An antibody Fv against a bacterial Hpt domain

A methionine, with its long, flexible, nonpolar side chain, stood out on one helix of the site studied here. The target was an Hpt domain protein from an unclassified member of the Bacteroidota, and the sequence used may be just one domain of that protein. The binder was an antibody Fv, made of VH and VL. Nothing was measured at the bench: every structure was computed, and every effect was judged from the predicted interface.

Target sequence: MASFSDLTFLKSFTGSDTAKITKYVMMFLNSTPKCLEDIKLYHSNQDWKSLKTAVHTLKSQLKYMGVAKAEELATTIERNAGDQTNLDQLGALIPDLESITLQACDELKDELTRL

Starting design: VH: QVQLPESGPRLVKPSETLSLTCSVSGESISNSKNAWTWIRQHPGKGLEWIGNIHGSGRTNYSPSLKTRLTISIDTSKNQFYLRLNSATAADTAVYYCARATLRLRSKDGELYSIDVWGQGTTVTVSS VL: DIVMTQSPLSLPVTPGEPASISCRSSQSLAISLGVSSLDWYLQKPGQSPQLLIYLVPLRDSGVPDRFSGSGSGTYFTLKISRVEAEDVGVYYCMQSLNGLYTFGQGTKVEIK

A model of the two together, with the target as the first chain:
């Protein structure tokens, strides 16, 4: 019963409005696959500025969906790209971010089936 | 790797019953989030939804076919079935079984999408 | 009965250029949450159909981001931002409101 996502914040933020929760979850599900593809592309091209920006955007969305483990990884990746330090760690951190984020997406798809 | 092979007679005589079996592998047919679905495609034409059956036994039938149509399920064999009575040449088509999976459930409705398709089997209704 | 009408029915394309297919329903596909029950499917030559897009904008797993869906209510659009040769086939919209499913007539996309 591992959980990667937590809708507590979103429910509080929306006043438990099912229509708003559905909208935010669908927005996250729609945008996240391309965001992850862009992050991987920017890393492979060593485009650290674009990597920082993309991860910053994903981090905000991860916070709203309560994906704490991925939010922590995104914070680290954003800092490393922005400061251009510990860049050798990105090859491990980015796959972990993707795996956790995609598992959270699967959980959120399931949440749509019981609103 | 859910797979949905269709099987049954490929030639059916007019007035007889068209009967097909879909054998589900890689997943239990009892999964409450799935609607097991029949779809057909007449020669050179588009897709036509026939009907579905849920693991519970609940069915939905196309209004144009419902007077001749029975869809049934056997959870012990992990199979679901199509029976279309009083076949005519107009029933000649490629028949697909498919899995429709739940995407949204609320007090105001349930929405499904057809995410796994069988390879299809051609059934000809001819003398 | 909900009627789904696609336009155009035939769409010759040049690789690298955008393409757009529309789908209109005879009644609103929205449920009380403002969500519309509209999917897009592709049948490549000689193959079974495959899901591309569900619940209007959501791409199925593995579907490239050059495919996008939009619309609400009674009018919906599938766009391909840059057509590739493997995108040829027949595209169908489908509604699933109230547990009864209806496909559009199909739009045949082919290289001109």
């Amino acid at each position: 019963m591992a959980s990667f996502s937590d809708l507590t914040f979103l429910k509080s933020f929306t006043g438990s409005d099912t229509a708003k929760i559905t909208k935010y979850v669908m927005m996250f599900l729609n945008s996240t696959p391309k965001c992850l593809e862009d992050i991987k592309l920017y890393h492979s091209n060593q485009d650290w500025k674009s990597l920082k920006t993309a991860v910053h955007t994903l981090k905000s969305q991860l916070k709203y969906m309560g994906v704490a483990k991925a939010e922590e990884l995104a914070t680290t990746i954003e800092r490393n790209a922005g400061d251009q330090t510990n860049l050798d760690q990105l090859g491990a951190l980015i796959p972990d971010l993707e795996s956790i984020t995609l598992q959270a997406c699967d959980e959120l798809k399931d949440e749509l089936t019981r609103l | 790797q859910v797979q949905l092979p269709e099987s049954g007679p490929r030639l059916v005589k007019p007035s007889e019953t068209l009967s097909l079996t879909c054998s589900v592998s890689g997943e239990s047919i009892s999964n409450s989030k799935n609607a097991w679905t029949w779809i057909r495609q007449h020669p050179g034409k588009g897709l036509e939804w026939i009907g579905n059956i849920h693991g519970s036994g609940r069915t939905n039938y196309s209004p144009s076919l419902k007077t001749r149509l029975t869809i049934s399920i056997d959870t012990s064999k992990n199979q679901f079935y199509l029976r279309l009575n009083s076949a005519t040449a107009a029933d000649t088509a490629v028949y697909y079984c498919a899995r429709a999976t739940l995407r949204l459930r609320s007090k105001d409705g349930e929405l499904y999408s057809i995410d796994v398709w069988g390879q299809g089997t051609t059934v000809t209704v001819s003398s | 009965d909900i009627v789904m009408t696609q336009s155009p029915l035939s769409l010759p394309v040049t690789p690298g250029e955008p393409a757009s297919i529309s789908c209109r329903s005879s009644q609103s596909l929205a449920i009380s949450l403002g969500v519309s029950s509209l999917d897009w499917y592709l049948q490549k030559p000689g193959q079974s159909p495959q899901l591309l897009i569900y619940l209007v904008p959501l791409r199925d797993s593995g579907v490239p981001d050059r495919f996008s869906g939009s619309g609400s209510g009674t009018y919906f659009t599938l766009k391909i931002s840059r057509v590739e040769a493997e995108d040829v086939g027949v595209y169908y919209c489908m509604q699933s409101l109230n547990g009864l499913y209806t496909f559009g007539q199909g739009t045949k996309v082919e290289i001109k």

Residues are numbered sequentially along each chain, with no antibody numbering scheme. Binder residues carry the prefix VH or VL, and all others belong to the target.

In the starting model, VL faced the helix bearing that methionine, M26. In CDR-L1, VL L33 lay against A19 and VL V35 against M26. In CDR-L2, VL P57 and VL L58 both met M26 and N30, with VL L58 also reaching L29. The framework residue VL D65 sat near the like charge of E37.

VH covered the target's C-terminal end. In CDR-H3, VH L102 rested on T113 and VH L104 on L112, while VH R105 leaned on T113 and formed main-chain hydrogen bonds with L112 and L115. VH K33, in CDR-H1, made a salt bridge with D110 and a hydrogen bond to T113, but also lay near the positive charge of R114. Each variant was made from the best design so far and compared with it.

1. VH L104T was predicted to be very harmful. The leucine, in CDR-H3, had rested against target L112, and with threonine there the complex could not be modelled with confidence. Threonine is shorter and carries a hydroxyl, so it probably could not replace a contact between nonpolar side chains. The starting design was kept.

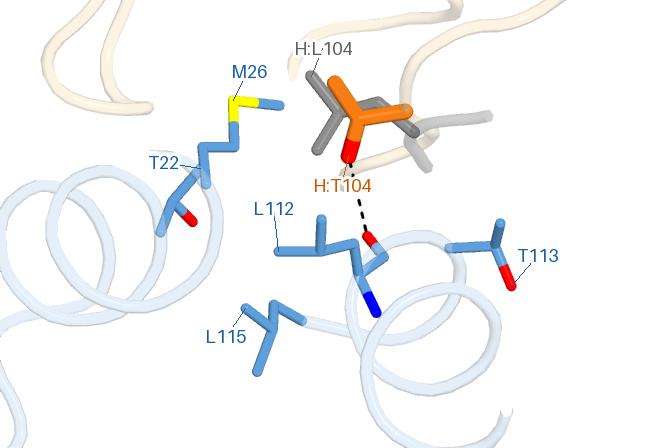
VH L104T is shown with the old side chain in gray, the new one in orange, and target T22, M26, L112, T113 and L115 in blue. Each close-up shows one of several predicted models, with close polar atoms joined by dashes; some don't hold up in repeat predictions, and the text doesn't count them.

2. VL A30V outperformed the starting design in silico. Neither alanine nor valine at this CDR-L1 position made steady contact with the target, and VH R105 lost its main-chain hydrogen bond to L115, so the contacts did not explain the gain. The larger, branched side chain may have helped to settle its own loop. This variant became the best design so far, and VL A30V was carried forward.

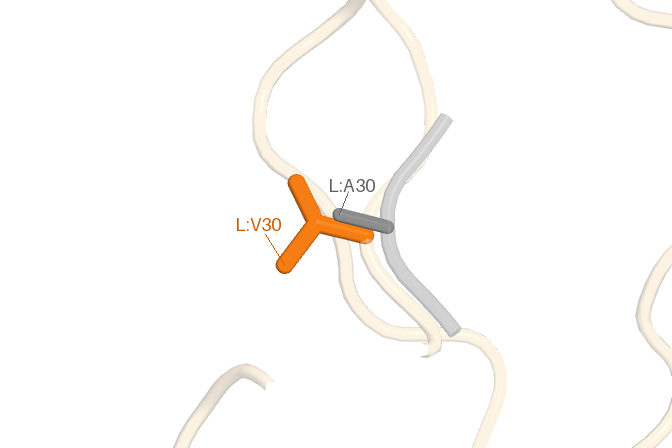
A close-up shows VL A30V, with no target residue near enough to be drawn.

3. VL V35L was expected to hurt badly. Valine had fitted against target M26 from CDR-L1, whereas the leucine variant had no reliable placement on the target. Both residues are nonpolar, which pointed to size or shape as the problem: leucine is longer and branches farther from the backbone. The valine stayed.

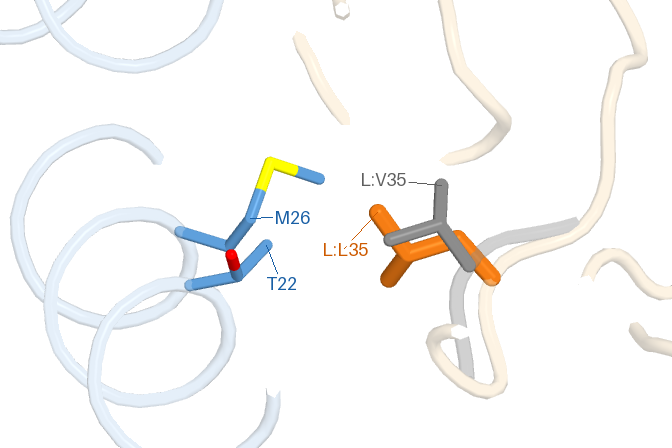
VL V35L is drawn beside target T22 and M26.

4. VL Y54V underperformed by a wide margin in silico. This framework tyrosine, just before CDR-L2, had only grazed target K109, and valine made no lasting contact. A new salt bridge between VL D65 and K34 did not rescue the variant. So light a contact hardly accounted for the loss, and the aromatic ring may instead have supported the neighbouring loops. The swap was dropped.

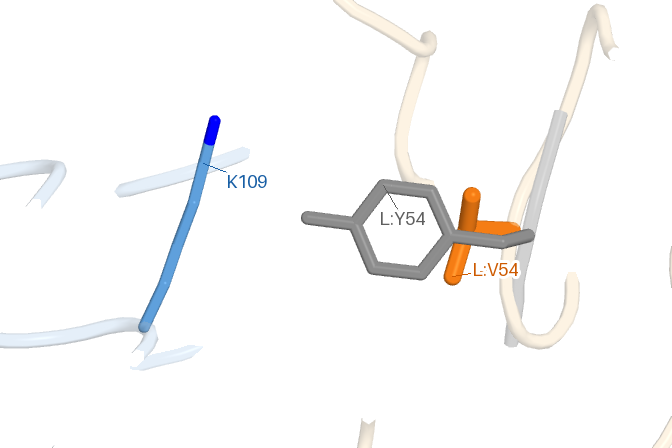
The view shows VL Y54V with target K109.

5. VL V35I was predicted to be harmful, though less so than leucine at the same position. Isoleucine kept the contact with target M26 and added one with T22, and VH R105 regained its main-chain hydrogen bond to L115. The added contacts did not make a better design. A plausible reading was that space here suited valine, and that an extra carbon did less damage when valine's branching next to the backbone was preserved. Valine was again retained.

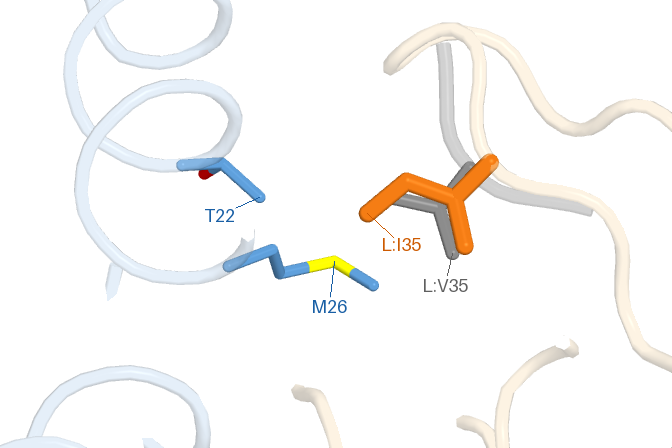
VL V35I appears next to target T22 and M26.

6. VL R59F was expected to do serious harm. The arginine, in CDR-L2, had only brushed target N30 and K34, yet its replacement left the binding arrangement uncertain. A rigid, nonpolar ring may have been a poor neighbour for these polar side chains, or may have disturbed the loop. The swap was not kept.

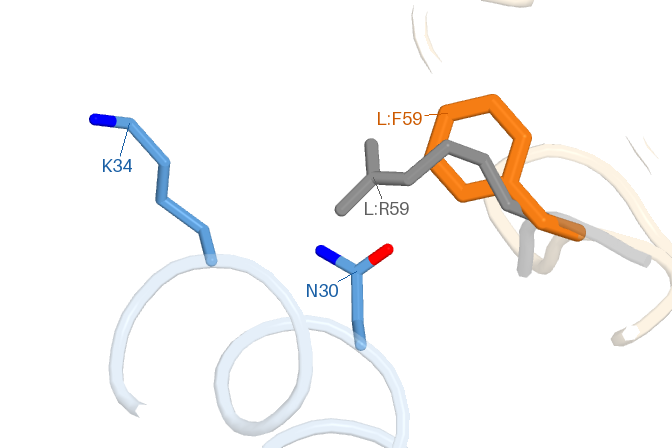
VL R59F is shown alongside target N30 and K34.

7. VL L58S fell far short of the best design so far in silico. From CDR-L2, leucine had nestled against target M26, L29 and N30. Serine lost L29 and made only glancing contact with the others. Its small, polar side chain presumably left uncovered a largely nonpolar patch that leucine had filled. Leucine remained in place.

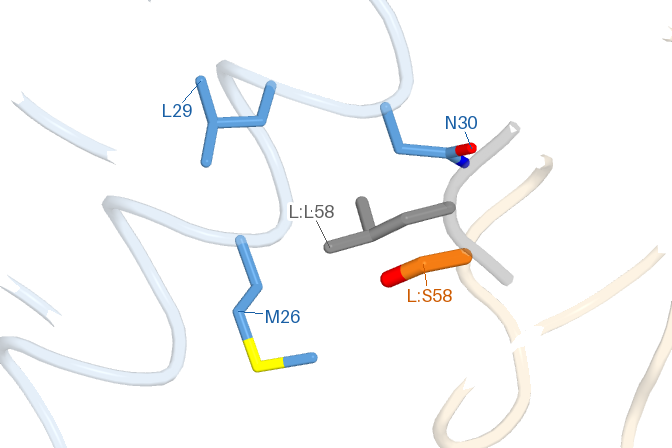
A close-up shows VL L58S with target M26, L29 and N30.

8. VH L102H was predicted to be strongly harmful. This CDR-H3 leucine had lain against target T113, and the histidine variant yielded no trustworthy model of the complex. Threonine offers a methyl group as well as a hydroxyl, and an aliphatic side chain may have suited that surface better than a flat, polar ring. The swap was discarded.

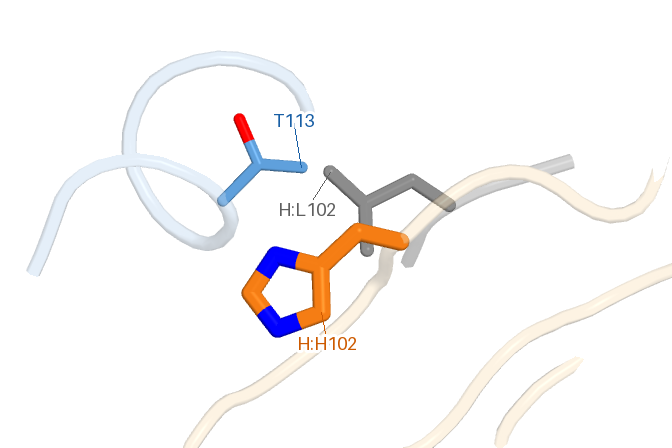
VH L102H is drawn with target T113.

9. VL L55Y underperformed severely in silico. In the best design so far, this CDR-L2 leucine pressed against target M26, whereas tyrosine scarcely reached it despite being larger. VH R105 recovered its main-chain hydrogen bond to L115, without making up the loss. The ring probably could not occupy the space beside the methionine as leucine had, and the swap was set aside.

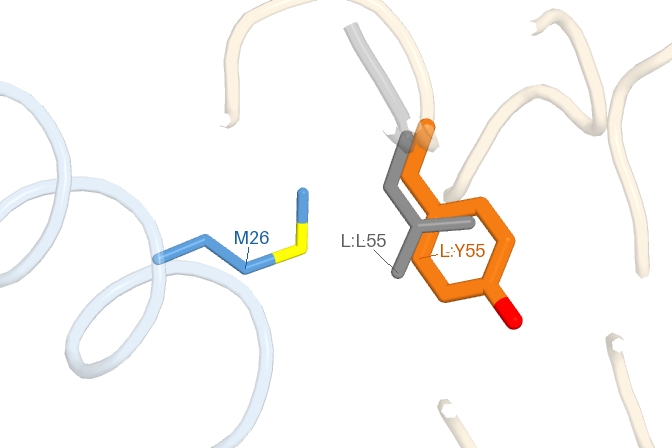
The view shows VL L55Y near target M26.

10. VL L58G was expected to hurt greatly. With the side chain that had covered target M26, L29 and N30 removed altogether, no dependable pose emerged. Glycine also makes a loop more flexible, but together with the serine result, this suggested that the position needed nonpolar bulk. The best design so far was unchanged.

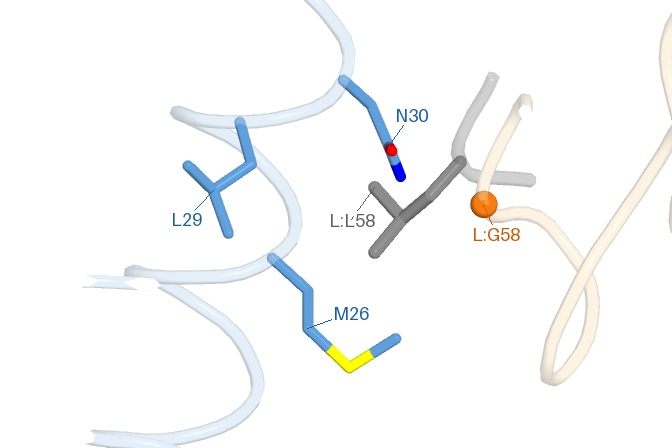
VL L58G appears with target M26, L29 and N30.

11. VL R59G was predicted to be harmless, with no clear gain either. Arginine's faint contacts with target N30 and K34 disappeared, and glycine made no steady ones of its own. The arginine side chain therefore seemed dispensable, and the earlier trouble with phenylalanine more likely came from adding the ring than from losing the charge. Offering no advantage, the swap was not carried forward.

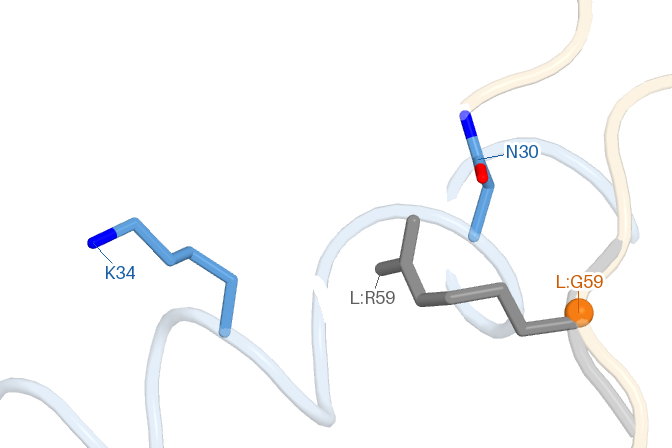
VL R59G is shown beside target N30 and K34.

12. VL L33H underperformed in silico. In the best design so far, this CDR-L1 leucine lay over target T18 and A19. Histidine sat against T22 instead, about a turn along the helix, while VL P57 picked up a contact with M26. The methyl groups of T18 and A19 were probably better matched by leucine than by a polar ring, and leucine was kept.

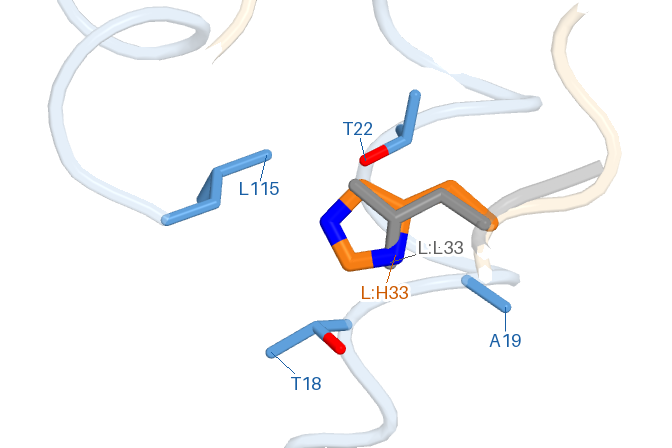
A close-up shows VL L33H with target T18, A19, T22 and L115.

13. VL V56Q was expected to hurt. Valine at this CDR-L2 position had no steady contact with the target, and the longer glutamine just skimmed M26. The contacts offered little explanation, although an amide is an unpromising partner for methionine and valine may have helped to shape the loop. The swap was dropped.

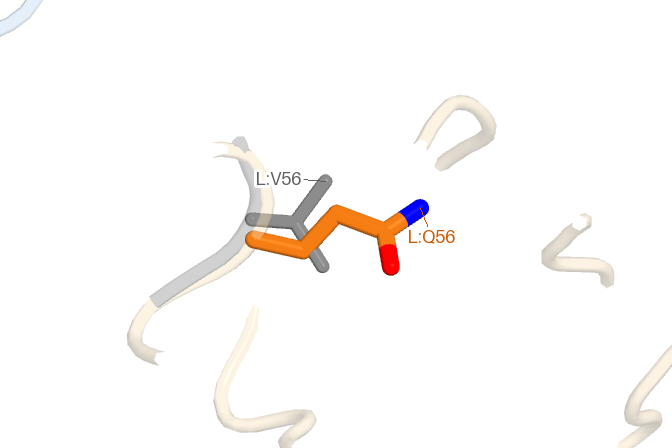
VL V56Q is drawn with no target residue close enough to appear.

14. VL S36N was predicted to be helpful. Neither serine nor asparagine at this CDR-L1 position touched the target steadily, and the changes appeared in VH. There, VH L104 came to rest on L115, VH R105 regained its main-chain hydrogen bond to L115, and VH K33 was no longer close to the like charge of R114. Asparagine may have acted indirectly, by adjusting how the loops sat together. The hydrogen bond alone was an unlikely cause, since it had also returned in poorer variants. VL S36N joined VL A30V in the best design so far.

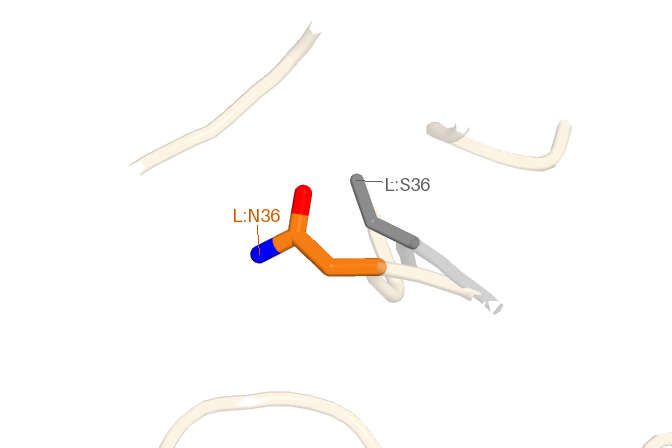
The view shows VL S36N, with no target residue within drawing range.

15. VL P57L underperformed the updated design in silico. Proline had sat snugly against target N30, whereas leucine touched M26 and N30 only lightly. VL L55 gained a contact with M26, and VH R105 a hydrogen bond to the backbone of T113. However, both VH L104 and VH R105 lost their contacts with L115, and VH K33 was again near R114. Proline's rigidity may have held CDR-L2 in a shape that positioned the whole Fv, and it was retained.

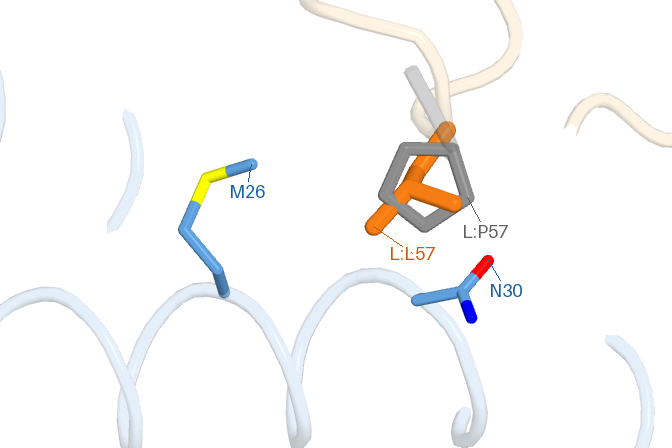
VL P57L appears next to target M26 and N30.

16. VL L58D was predicted to be highly harmful. Leucine had still covered target M26, L29 and N30, and the aspartate variant could not be placed with confidence. A short, charged side chain would supply little nonpolar surface, and burying it against methionine and leucine would be costly. This agreed with the serine and glycine results, and the swap was not kept.

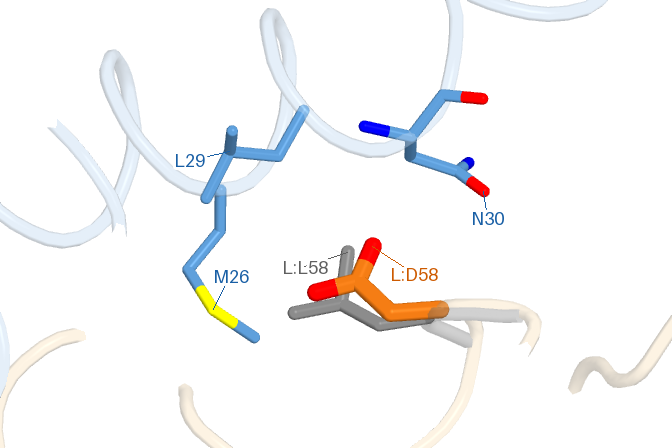
VL L58D, laid onto the earlier design's pose, is shown with target M26, L29 and N30.

The best design overall was variant 14, carrying VL A30V + VL S36N. It far outperformed the starting design in silico, and its interface was predicted with confidence.

Final design: VH: QVQLPESGPRLVKPSETLSLTCSVSGESISNSKNAWTWIRQHPGKGLEWIGNIHGSGRTNYSPSLKTRLTISIDTSKNQFYLRLNSATAADTAVYYCARATLRLRSKDGELYSIDVWGQGTTVTVSS VL: DIVMTQSPLSLPVTPGEPASISCRSSQSLVISLGVNSLDWYLQKPGQSPQLLIYLVPLRDSGVPDRFSGSGSGTYFTLKISRVEAEDVGVYYCMQSLNGLYTFGQGTKVEIK

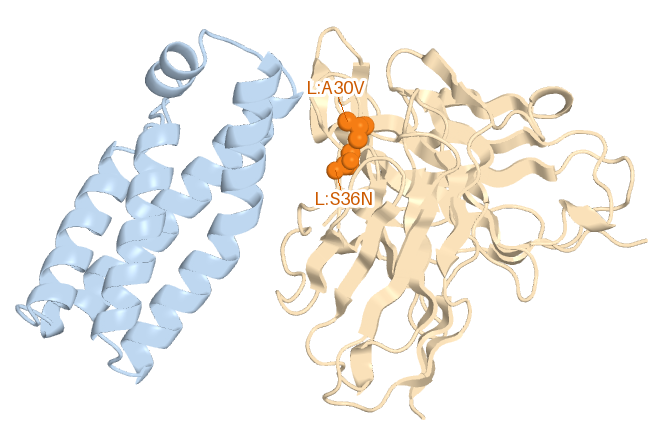
The whole final complex is shown with the target in pale blue, the binder in pale orange, and the side chains that differ from the start as orange spheres.

For this target, the predictions favored closely fitted aliphatic side chains along the M26 helix: leucine at VL 58 over M26, L29 and N30, valine at VL 35 against M26, and leucine at VL 33 over T18 and A19. Proline at VL 57, against N30, was also preferred. At the C-terminal end they favored leucine at VH 102 on T113 and at VH 104 near L112 and L115. The VH K33 salt bridge with D110 and the VH R105 main-chain bonds with L112 and L115 completed the modelled interface, though neither residue was varied.

The predictions argued against small, polar or charged replacements for the contacting leucines, against enlarging VL V35, and against aromatic rings at VL 55 and VL 59, the latter of which tolerated having no side chain. They also favored keeping VL Y54 and VL V56, despite little or no direct contact. The predicted gains came from valine at VL 30 and asparagine at VL 36, modest enlargements within CDR-L1 that made no steady contact with the target themselves.